# A minibinder interface with a YCII-related domain

The starting design was a 73-residue helical minibinder, modelled against a YCII-related domain-containing protein from Pseudonocardiaceae.

Target sequence: MRIAAIIACFTCVSRVYISSMYIVLLEYIKPLAEVDYTLPDHVDWLNKQYEAGYFLASGRQTPRVGGVIITRPMPRGKLDALLATDPFAVQKLARHRVVEFRATKTAPELAKVNEAALT

Starting design: QSPYDVMKPVVRELERRYRDNDAKISEKELERLIRKHSSPELARKLIRNVRRIMRRKKSDSLTIRELKQYFGI

Structure prediction before any mutation:
Amino acid sequence: MRIAAIIACFTCVSRVYISSMYIVLLEYIKPLAEVDYTLPDHVDWLNKQYEAGYFLASGRQTPRVGGVIITRPMPRGKLDALLATDPFAVQKLARHRVVEFRATKTAPELAKVNEAALT
Amino acid sequence: QSPYDVMKPVVRELERRYRDNDAKISEKELERLIRKHSSPELARKLIRNVRRIMRRKKSDSLTIRELKQYFGI
Repeated sequence: MRIAAIIACFTCVSRVYISSMYIVLLEYIKPLAEVDYTLPDHVDWLNKQYEAGYFLASGRQTPRVGGVIITRPMPRGKLDALLATDPFAVQKLARHRVVEFRATKTAPELAKVNEAALT
Repeated sequence: QSPYDVMKPVVRELERRYRDNDAKISEKELERLIRKHSSPELARKLIRNVRRIMRRKKSDSLTIRELKQYFGI
């Protein structure tokens, strides 16, 4: 009984704990012409992540020095595995910089990723 | 001349003509517009990319919205 109660407590705590969100900054490290040739493959990769529910938003930086990806909550190891398959990383056209955060405030339409709303 | 320098005016011409981002653009029309705006070597590469995208999507056309997405416009 007491062991089962302790296990249930750990399970309950685990369910309250949510993963972080990430901002992924892509920095181009090759000329834009080379990047542009691979951009369609990168977009196909993005589409797979959107279909799987991993990404919230993405776009190109202004000026055109890279891109930005905003993820839904996920474990960091999952993100690292996804990013390793990005055609821009595979072809060494861009570097990823990852900013980790927990969304403690959001606009109403993003309440599903709001950490405070899950408590 | 980059893929972006070619595809931006192609998309802008299509936008002016169709005025609907969901308008479906045929491979033939895309090839014509791409050749109009680019060198033969770059046109060949871009047309190959367009065909590859269409094959992956199992479609014989791309919408203006899809063109903007795939070519960063």

Binder helices 3 and 4 lay along an acidic helical face of the target, covering its Tyr37, Pro40 and Val43 and pairing arginines with its Asp41 and Asp44. Both ends of the binder reached target Arg60, on a neighbouring strand. All structures and outcomes were computed, with nothing measured in the laboratory.

## Helices 3 and 4

The first candidate had tyrosine in place of Arg56, which formed a salt bridge with target Asp44, and asparagine in place of Gly72, which made a backbone hydrogen bond with target Arg60. Predicted binding went down. No reliable pose emerged, though losing the charge pair may have contributed.

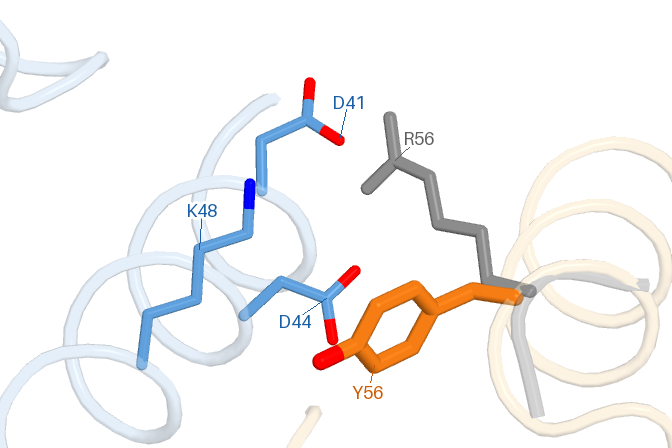
Tyrosine (orange) in place of Arg56 (gray), overlaid on the earlier pose, with target Asp41, Asp44 and Lys48 (blue). These views use one predicted model apiece and draw its polar contacts as dashes; the discussion ignores those that don't recur across predictions.

Glutamate in place of Gly72 altered the same partner of target Arg60. The computed call was flat, and the mutation was not kept. Glu72 preserved the backbone bond and added packing against target Leu39, apparently to little benefit.

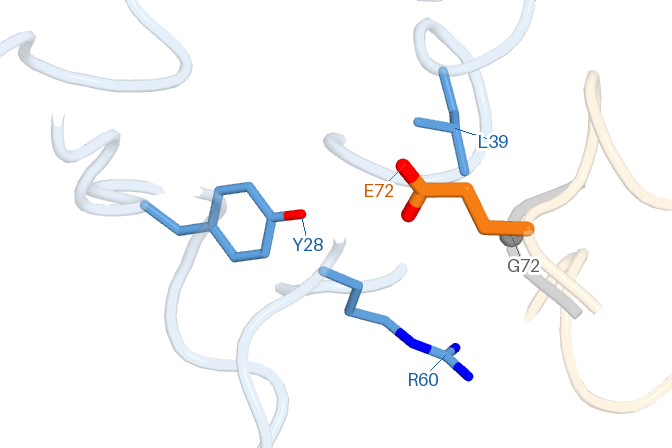
Glutamate in place of Gly72, with target Tyr28, Leu39 and Arg60.

Alanine in place of Tyr70 came with isoleucine in place of Phe71. Tyr70 had covered target Pro40 and Val43 and hydrogen-bonded to Asp44, whereas Phe71 only grazed the target. The pair was expected to weaken binding. The binder could not be placed reliably, plausibly because alanine left that surface uncovered.

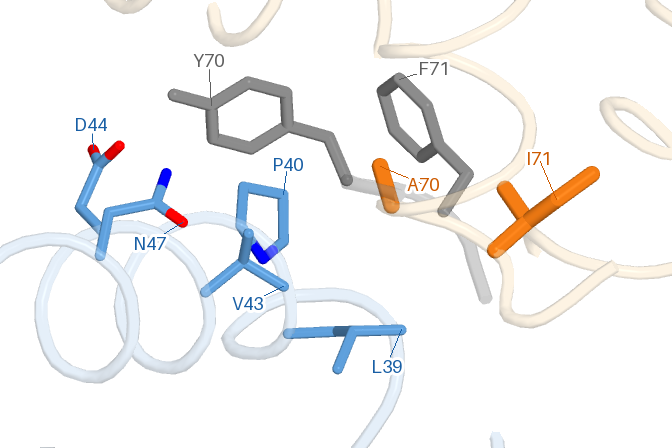
Alanine and isoleucine in place of Tyr70 and Phe71, overlaid on the earlier pose, with target Pro40, Val43 and Asp44.

Another candidate had proline in place of Ser2, aspartate in place of Asn49 and alanine in place of Arg56. These had respectively touched target Ala33, brushed Tyr37 and Pro40, and paired with Asp44. Predicted affinity fell relative to the running best, still the starting design. The pose was uncertain, but a more negative binder probably suited this acidic face poorly.

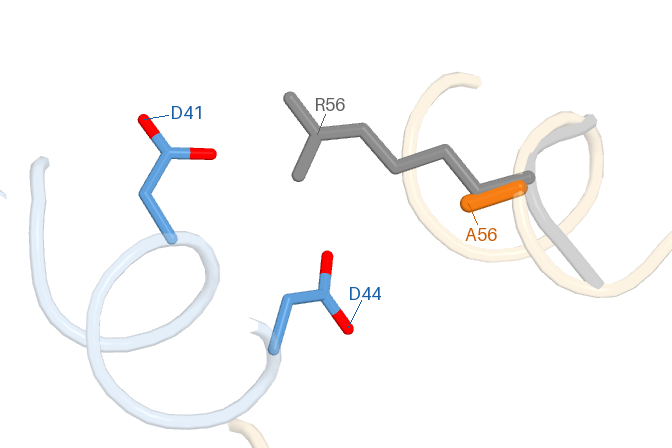
Alanine in place of Arg56, overlaid on the earlier pose, with target Asp41 and Asp44.

## The chain ends and adjoining helices

Leucine in place of Tyr4 was combined with arginine in place of Glu66 and tryptophan in place of Ile73. Only Tyr4 had made steady contacts, with target Asp36 and Arg60. The modelled interaction was greatly strengthened, and this became the running best. Leu4 rested on target Asp36, Arg66 paired with target Asp44, and Trp73 lay against target Leu39 and Arg60. Both the charge reversal and the large ring may have helped.

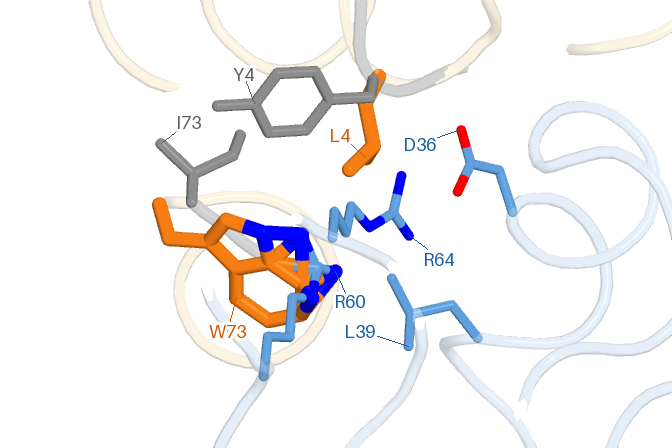
Leucine and tryptophan in place of Tyr4 and Ile73, with target Asp36, Leu39, Arg60 and Arg64.

Next came leucine in place of Lys57, then paired with target Asp44, and valine in place of Phe71, then against target Pro40. The design became a tighter binder in the prediction, and both mutations were carried forward. Leu57 only skimmed target Asp44, as Val71 did target Arg60, so the contacts did not explain the gain.

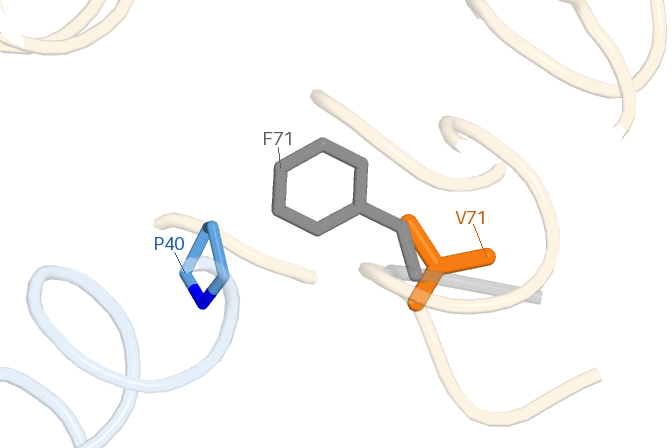
Valine in place of Phe71, with target Pro40.

Phenylalanine in place of Pro3 accompanied arginine in place of Glu27 and valine in place of Asn49. Pro3 had touched target Ala33, Asp36 and Tyr37, Glu27 had no steady partner, and Asn49 had hydrogen-bonded to the backbone of target Tyr37. Predicted binding went down. Phe3 exchanged target Ala33 for Pro40, and Val49 could not make the hydrogen bond; either change might have mattered.

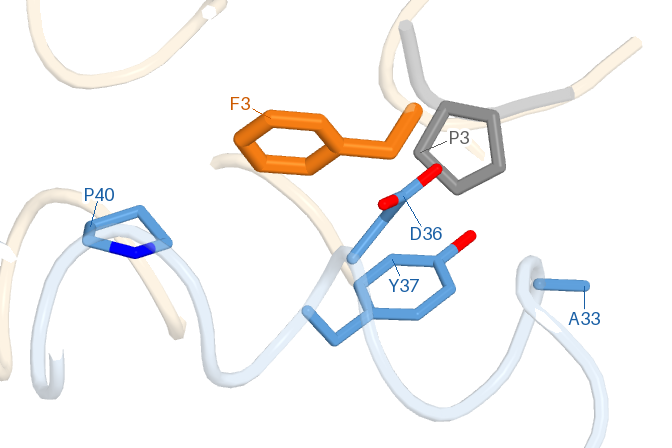
Phenylalanine in place of Pro3, with target Ala33, Asp36, Tyr37 and Pro40.

Glutamate in place of Gly72 was tried again, with the glycine now only brushing target Arg60. The computed call was that binding was up, and the mutation was kept. Glu72 itself made little contact, but Trp73 gained packing against target Leu39, His42 and Val43. Better seating of the tryptophan would explain why the same mutation had been neutral beside Ile73.

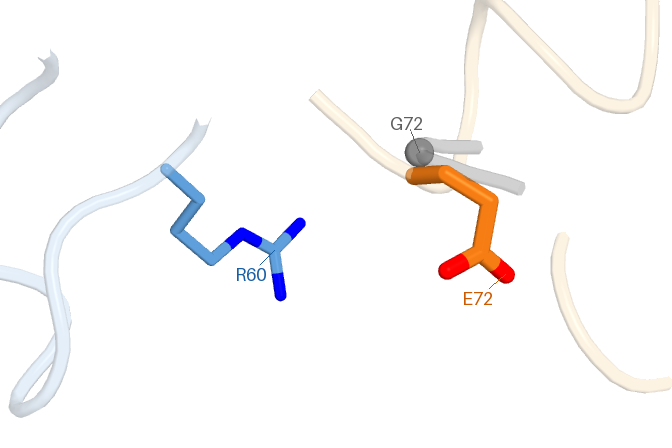
Glutamate in place of Gly72, with target Arg60.

## The acidic face and nearby strands

Valine in place of Asn49, still bonded to target Tyr37, was paired with asparagine in place of Arg56, which bridged target Asp41 and Asp44. The pair was expected to leave binding as it was, and was not retained. The hydrogen bond and salt bridges disappeared, perhaps offset by new packing of Leu42 on target Tyr37 and Ile53 on target Asp41.

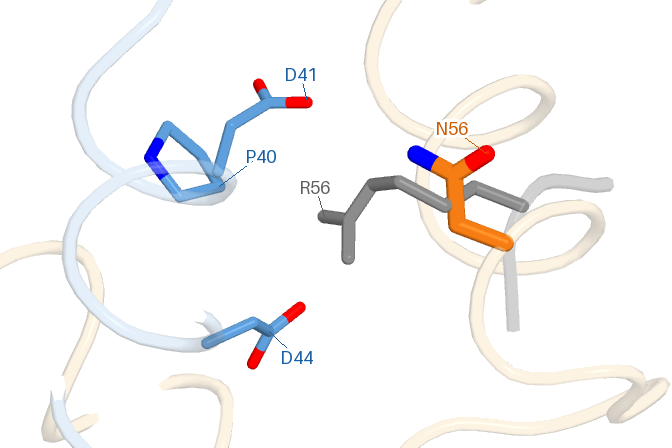
Asparagine in place of Arg56, with target Pro40, Asp41 and Asp44.

One candidate put asparagine in place of both Pro3 and Leu4, which sat around target Asp36, and lysine in place of Arg66, a partner of target Asp44. Predicted affinity fell sharply, leaving no dependable pose. Since lysine preserved the charge, lost nonpolar packing was a plausible cause, though not an isolated one.

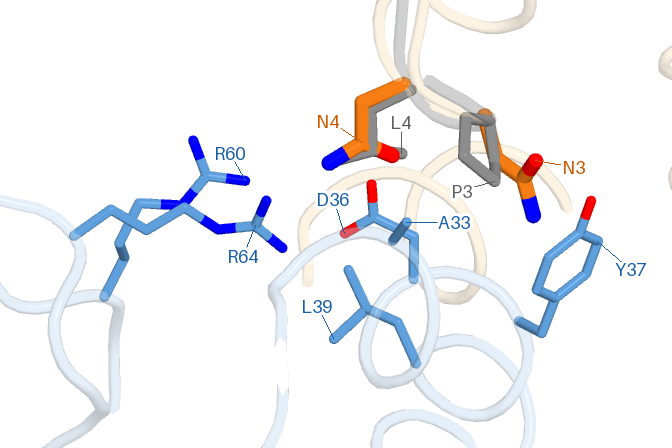
Asparagines in place of Pro3 and Leu4, overlaid on the earlier pose, with target Ala33, Asp36 and Tyr37.

Leucine in place of Tyr70 came with glutamine in place of Trp73. Tyr70 retained its original contacts, while Trp73 nestled among target Leu39, His42, Val43, Leu46, Ser58, Gly59 and Gly67, hydrogen-bonding to Ser58. The modelled interaction was severely undermined. No clear pose formed, probably because two well-packed rings were lost together.

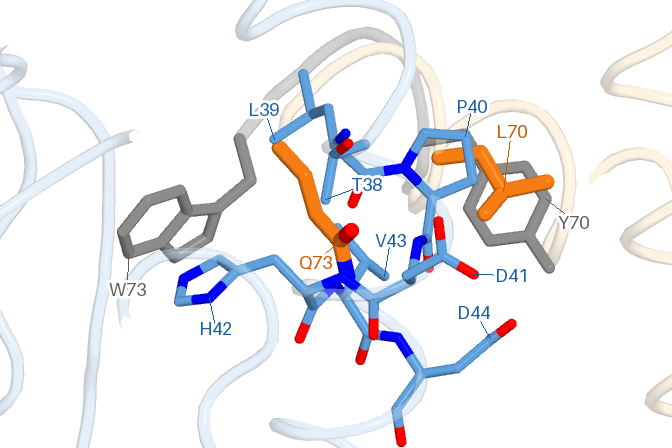
Leucine and glutamine in place of Tyr70 and Trp73, overlaid on the earlier pose, with target Leu39, Pro40, His42, Val43 and Asp44.

## Helix 1 and the surroundings of target Tyr37

Tryptophan in place of Lys45 changed a side chain that lay against target Tyr37. The design became a far weaker binder in the prediction. Its placement was unresolved, but the rigid ring may not have fitted where flexible lysine did.

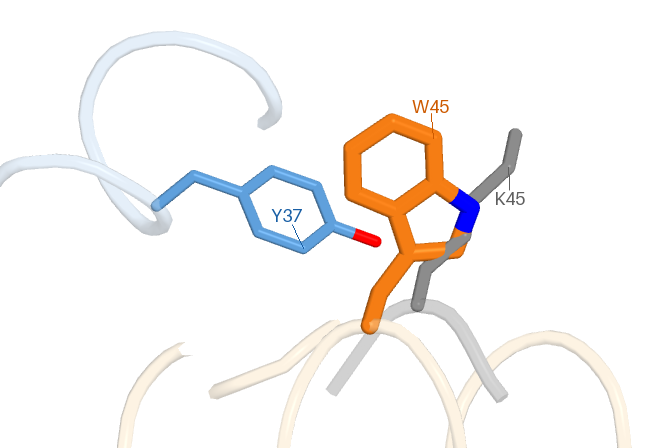
Tryptophan in place of Lys45, with target Tyr37.

Arginine in place of Leu4 altered a contact with target Asp36. Predicted binding went down. Arg4 still touched that aspartate but approached target Arg60 and Arg64, suggesting charge repulsion. Val71 and Trp73 also lost their respective hydrogen bonds to target Arg60 and Ser58.

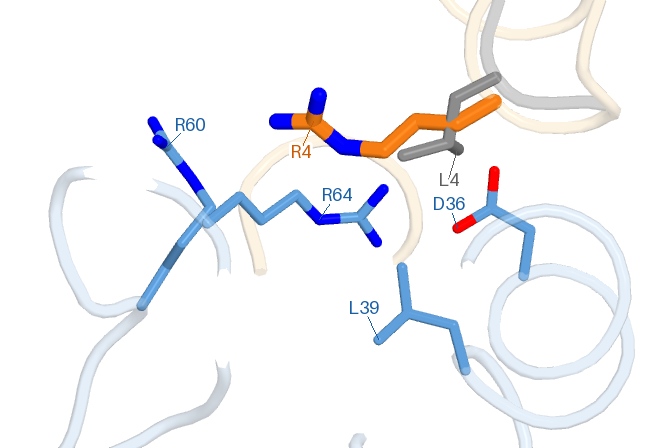
Arginine in place of Leu4, with target Asp36, Leu39, Arg60 and Arg64.

Alanine in place of Glu15 changed a helix 1 residue with no steady target contact. The computed call was flat, consistent with Ala15 also lying outside the interface, and the running best stood.

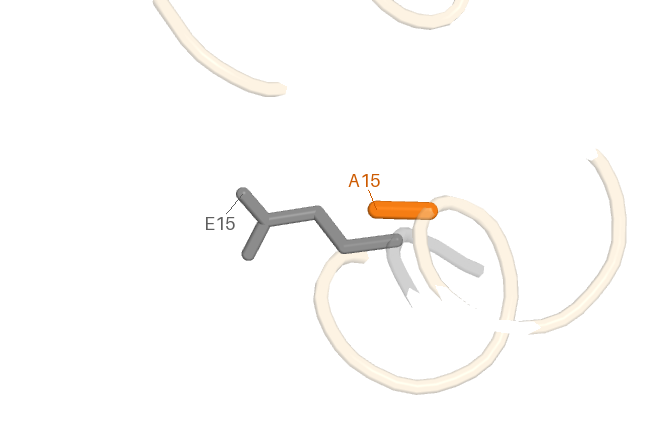
Alanine in place of Glu15, with no target residue close enough to draw.

Tyrosine in place of Pro3, which touched target Ala33, Asp36 and Tyr37, came with valine in place of Ile53, which touched target Pro40. Binding was expected to remain about the same, and neither was kept. Tyr3 exchanged target Ala33 for Pro40, Val53 held its contact, and Trp73 reached target Leu26, suggesting an even trade.

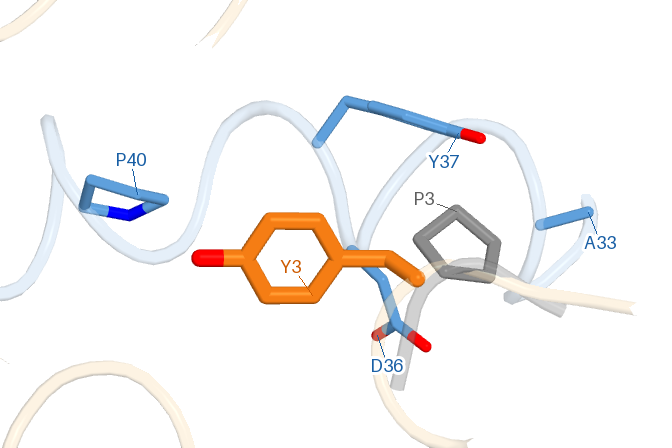
Tyrosine in place of Pro3, with target Ala33, Asp36, Tyr37 and Pro40.

Aspartate in place of Leu4, tyrosine in place of Lys45 and phenylalanine in place of Val71 changed partners of target Asp36, Tyr37 and Arg60, respectively. Predicted affinity fell steeply. Asp4 formed salt bridges with target Arg60 and Arg64 but sat near the like-charged Asp36. Tyr45 bonded to target Tyr37 while Asn49 lost hold of it, and Phe71 lacked the earlier backbone bond. Repulsion and lost contacts may have outweighed the new bonds.

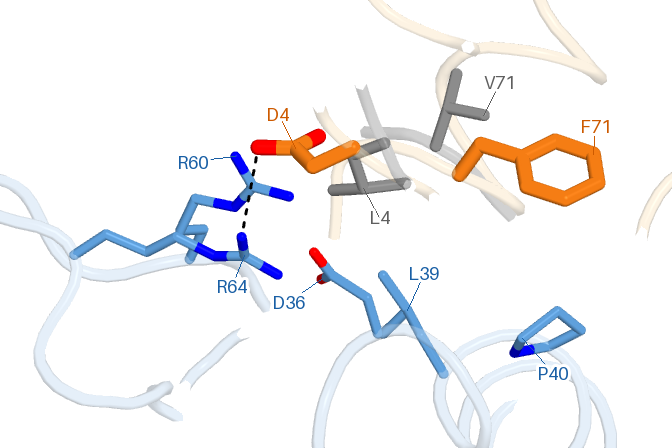
Aspartate and phenylalanine in place of Leu4 and Val71, with target Asp36, Pro40, Arg60 and Arg64.

Tyrosine in place of Leu42 enlarged a binder residue that only grazed target Tyr37. The modelled interaction was preserved, and the running best was unchanged. Tyr42 stayed equally peripheral, and a new hydrogen bond from Ser2 to target Asp36 seemingly added little.

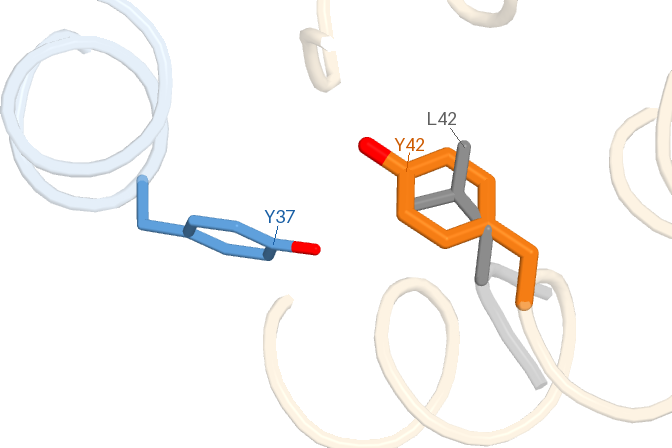
Tyrosine in place of Leu42, with target Tyr37.

## Around target Asp44

Isoleucine in place of Arg66, methionine in place of Tyr70 and phenylalanine in place of Trp73 altered two partners of target Asp44 and the ring beside target Ser58. The design became a far weaker predicted binder, without a trustworthy pose. Nonpolar side chains probably could not substitute for the salt bridge and hydrogen bonds.

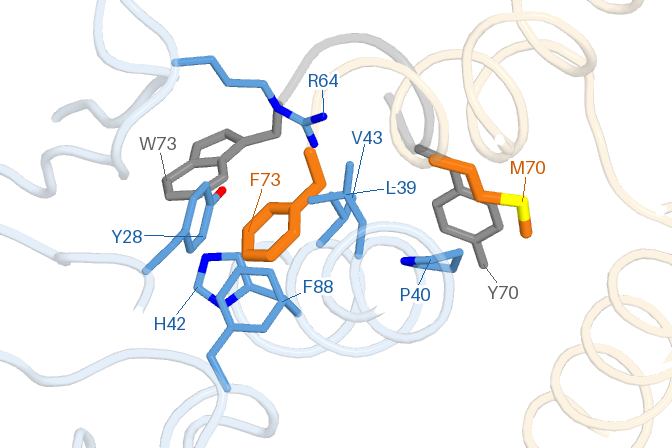
Methionine and phenylalanine in place of Tyr70 and Trp73, overlaid on the earlier pose, with target Leu39, Pro40, His42 and Val43.

Phenylalanine in place of Pro3, against target Ala33, Asp36 and Tyr37, was combined with asparagine in place of Arg56, which bridged target Asp41 and Asp44. Predicted binding went far down. Phe3 touched only target Asp36, Asn56 hardly reached target Asp41, and Arg52 lost its hydrogen bond to target Tyr37. Asn56 had been tolerated alongside Val49, so Phe3 or the combination was probably responsible.

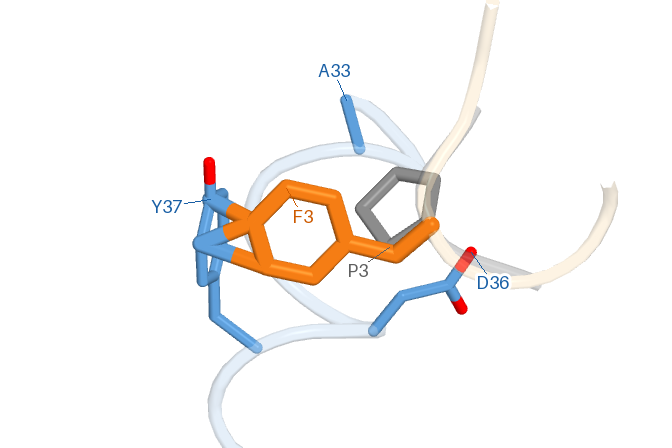
Phenylalanine in place of Pro3, with target Ala33, Asp36 and Tyr37.

## The whole interface

The overall best design carried Leu4, Leu57, Arg66, Val71, Glu72 and Trp73. It had a confidently modelled interface and was predicted to bind far better than the start.

Final design: QSPLDVMKPVVRELERRYRDNDAKISEKELERLIRKHSSPELARKLIRNVRRIMRRLKSDSLTIRRLKQYVEW

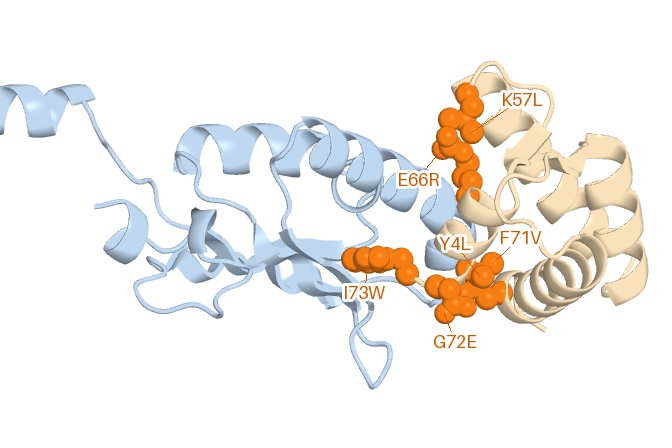
The final complex, with the target pale blue, the binder pale orange and side chains differing from the start as orange spheres.

The predictions favored two aromatic anchors that also donate hydrogen bonds: Tyr70 over target Pro40, Val43 and Asp44, and Trp73 between the target's helix and strands, with Glu72 beside it. Every candidate lacking Tyr70 fared worse, although neither anchor was mutated alone. Positive charge facing target Asp41 and Asp44 also appeared favored, supplied by Arg52, Arg56 and Arg66. Not every salt bridge was needed, since Arg56 was replaceable in one combination and Leu57 with Val71 improved on Lys57 with Phe71.

Around target Asp36 and Tyr37, the predictions favored compact Pro3, uncharged Leu4, flexible Lys45 and hydrogen-bonding Asn49, while binder positions 15 and 42 tolerated the changes tried. They argued against tryptophan at binder position 45 and arginine at 4. On the weaker evidence of combined mutations, they also disfavored aspartate at 4, phenylalanine at 3 and smaller side chains at the two anchors.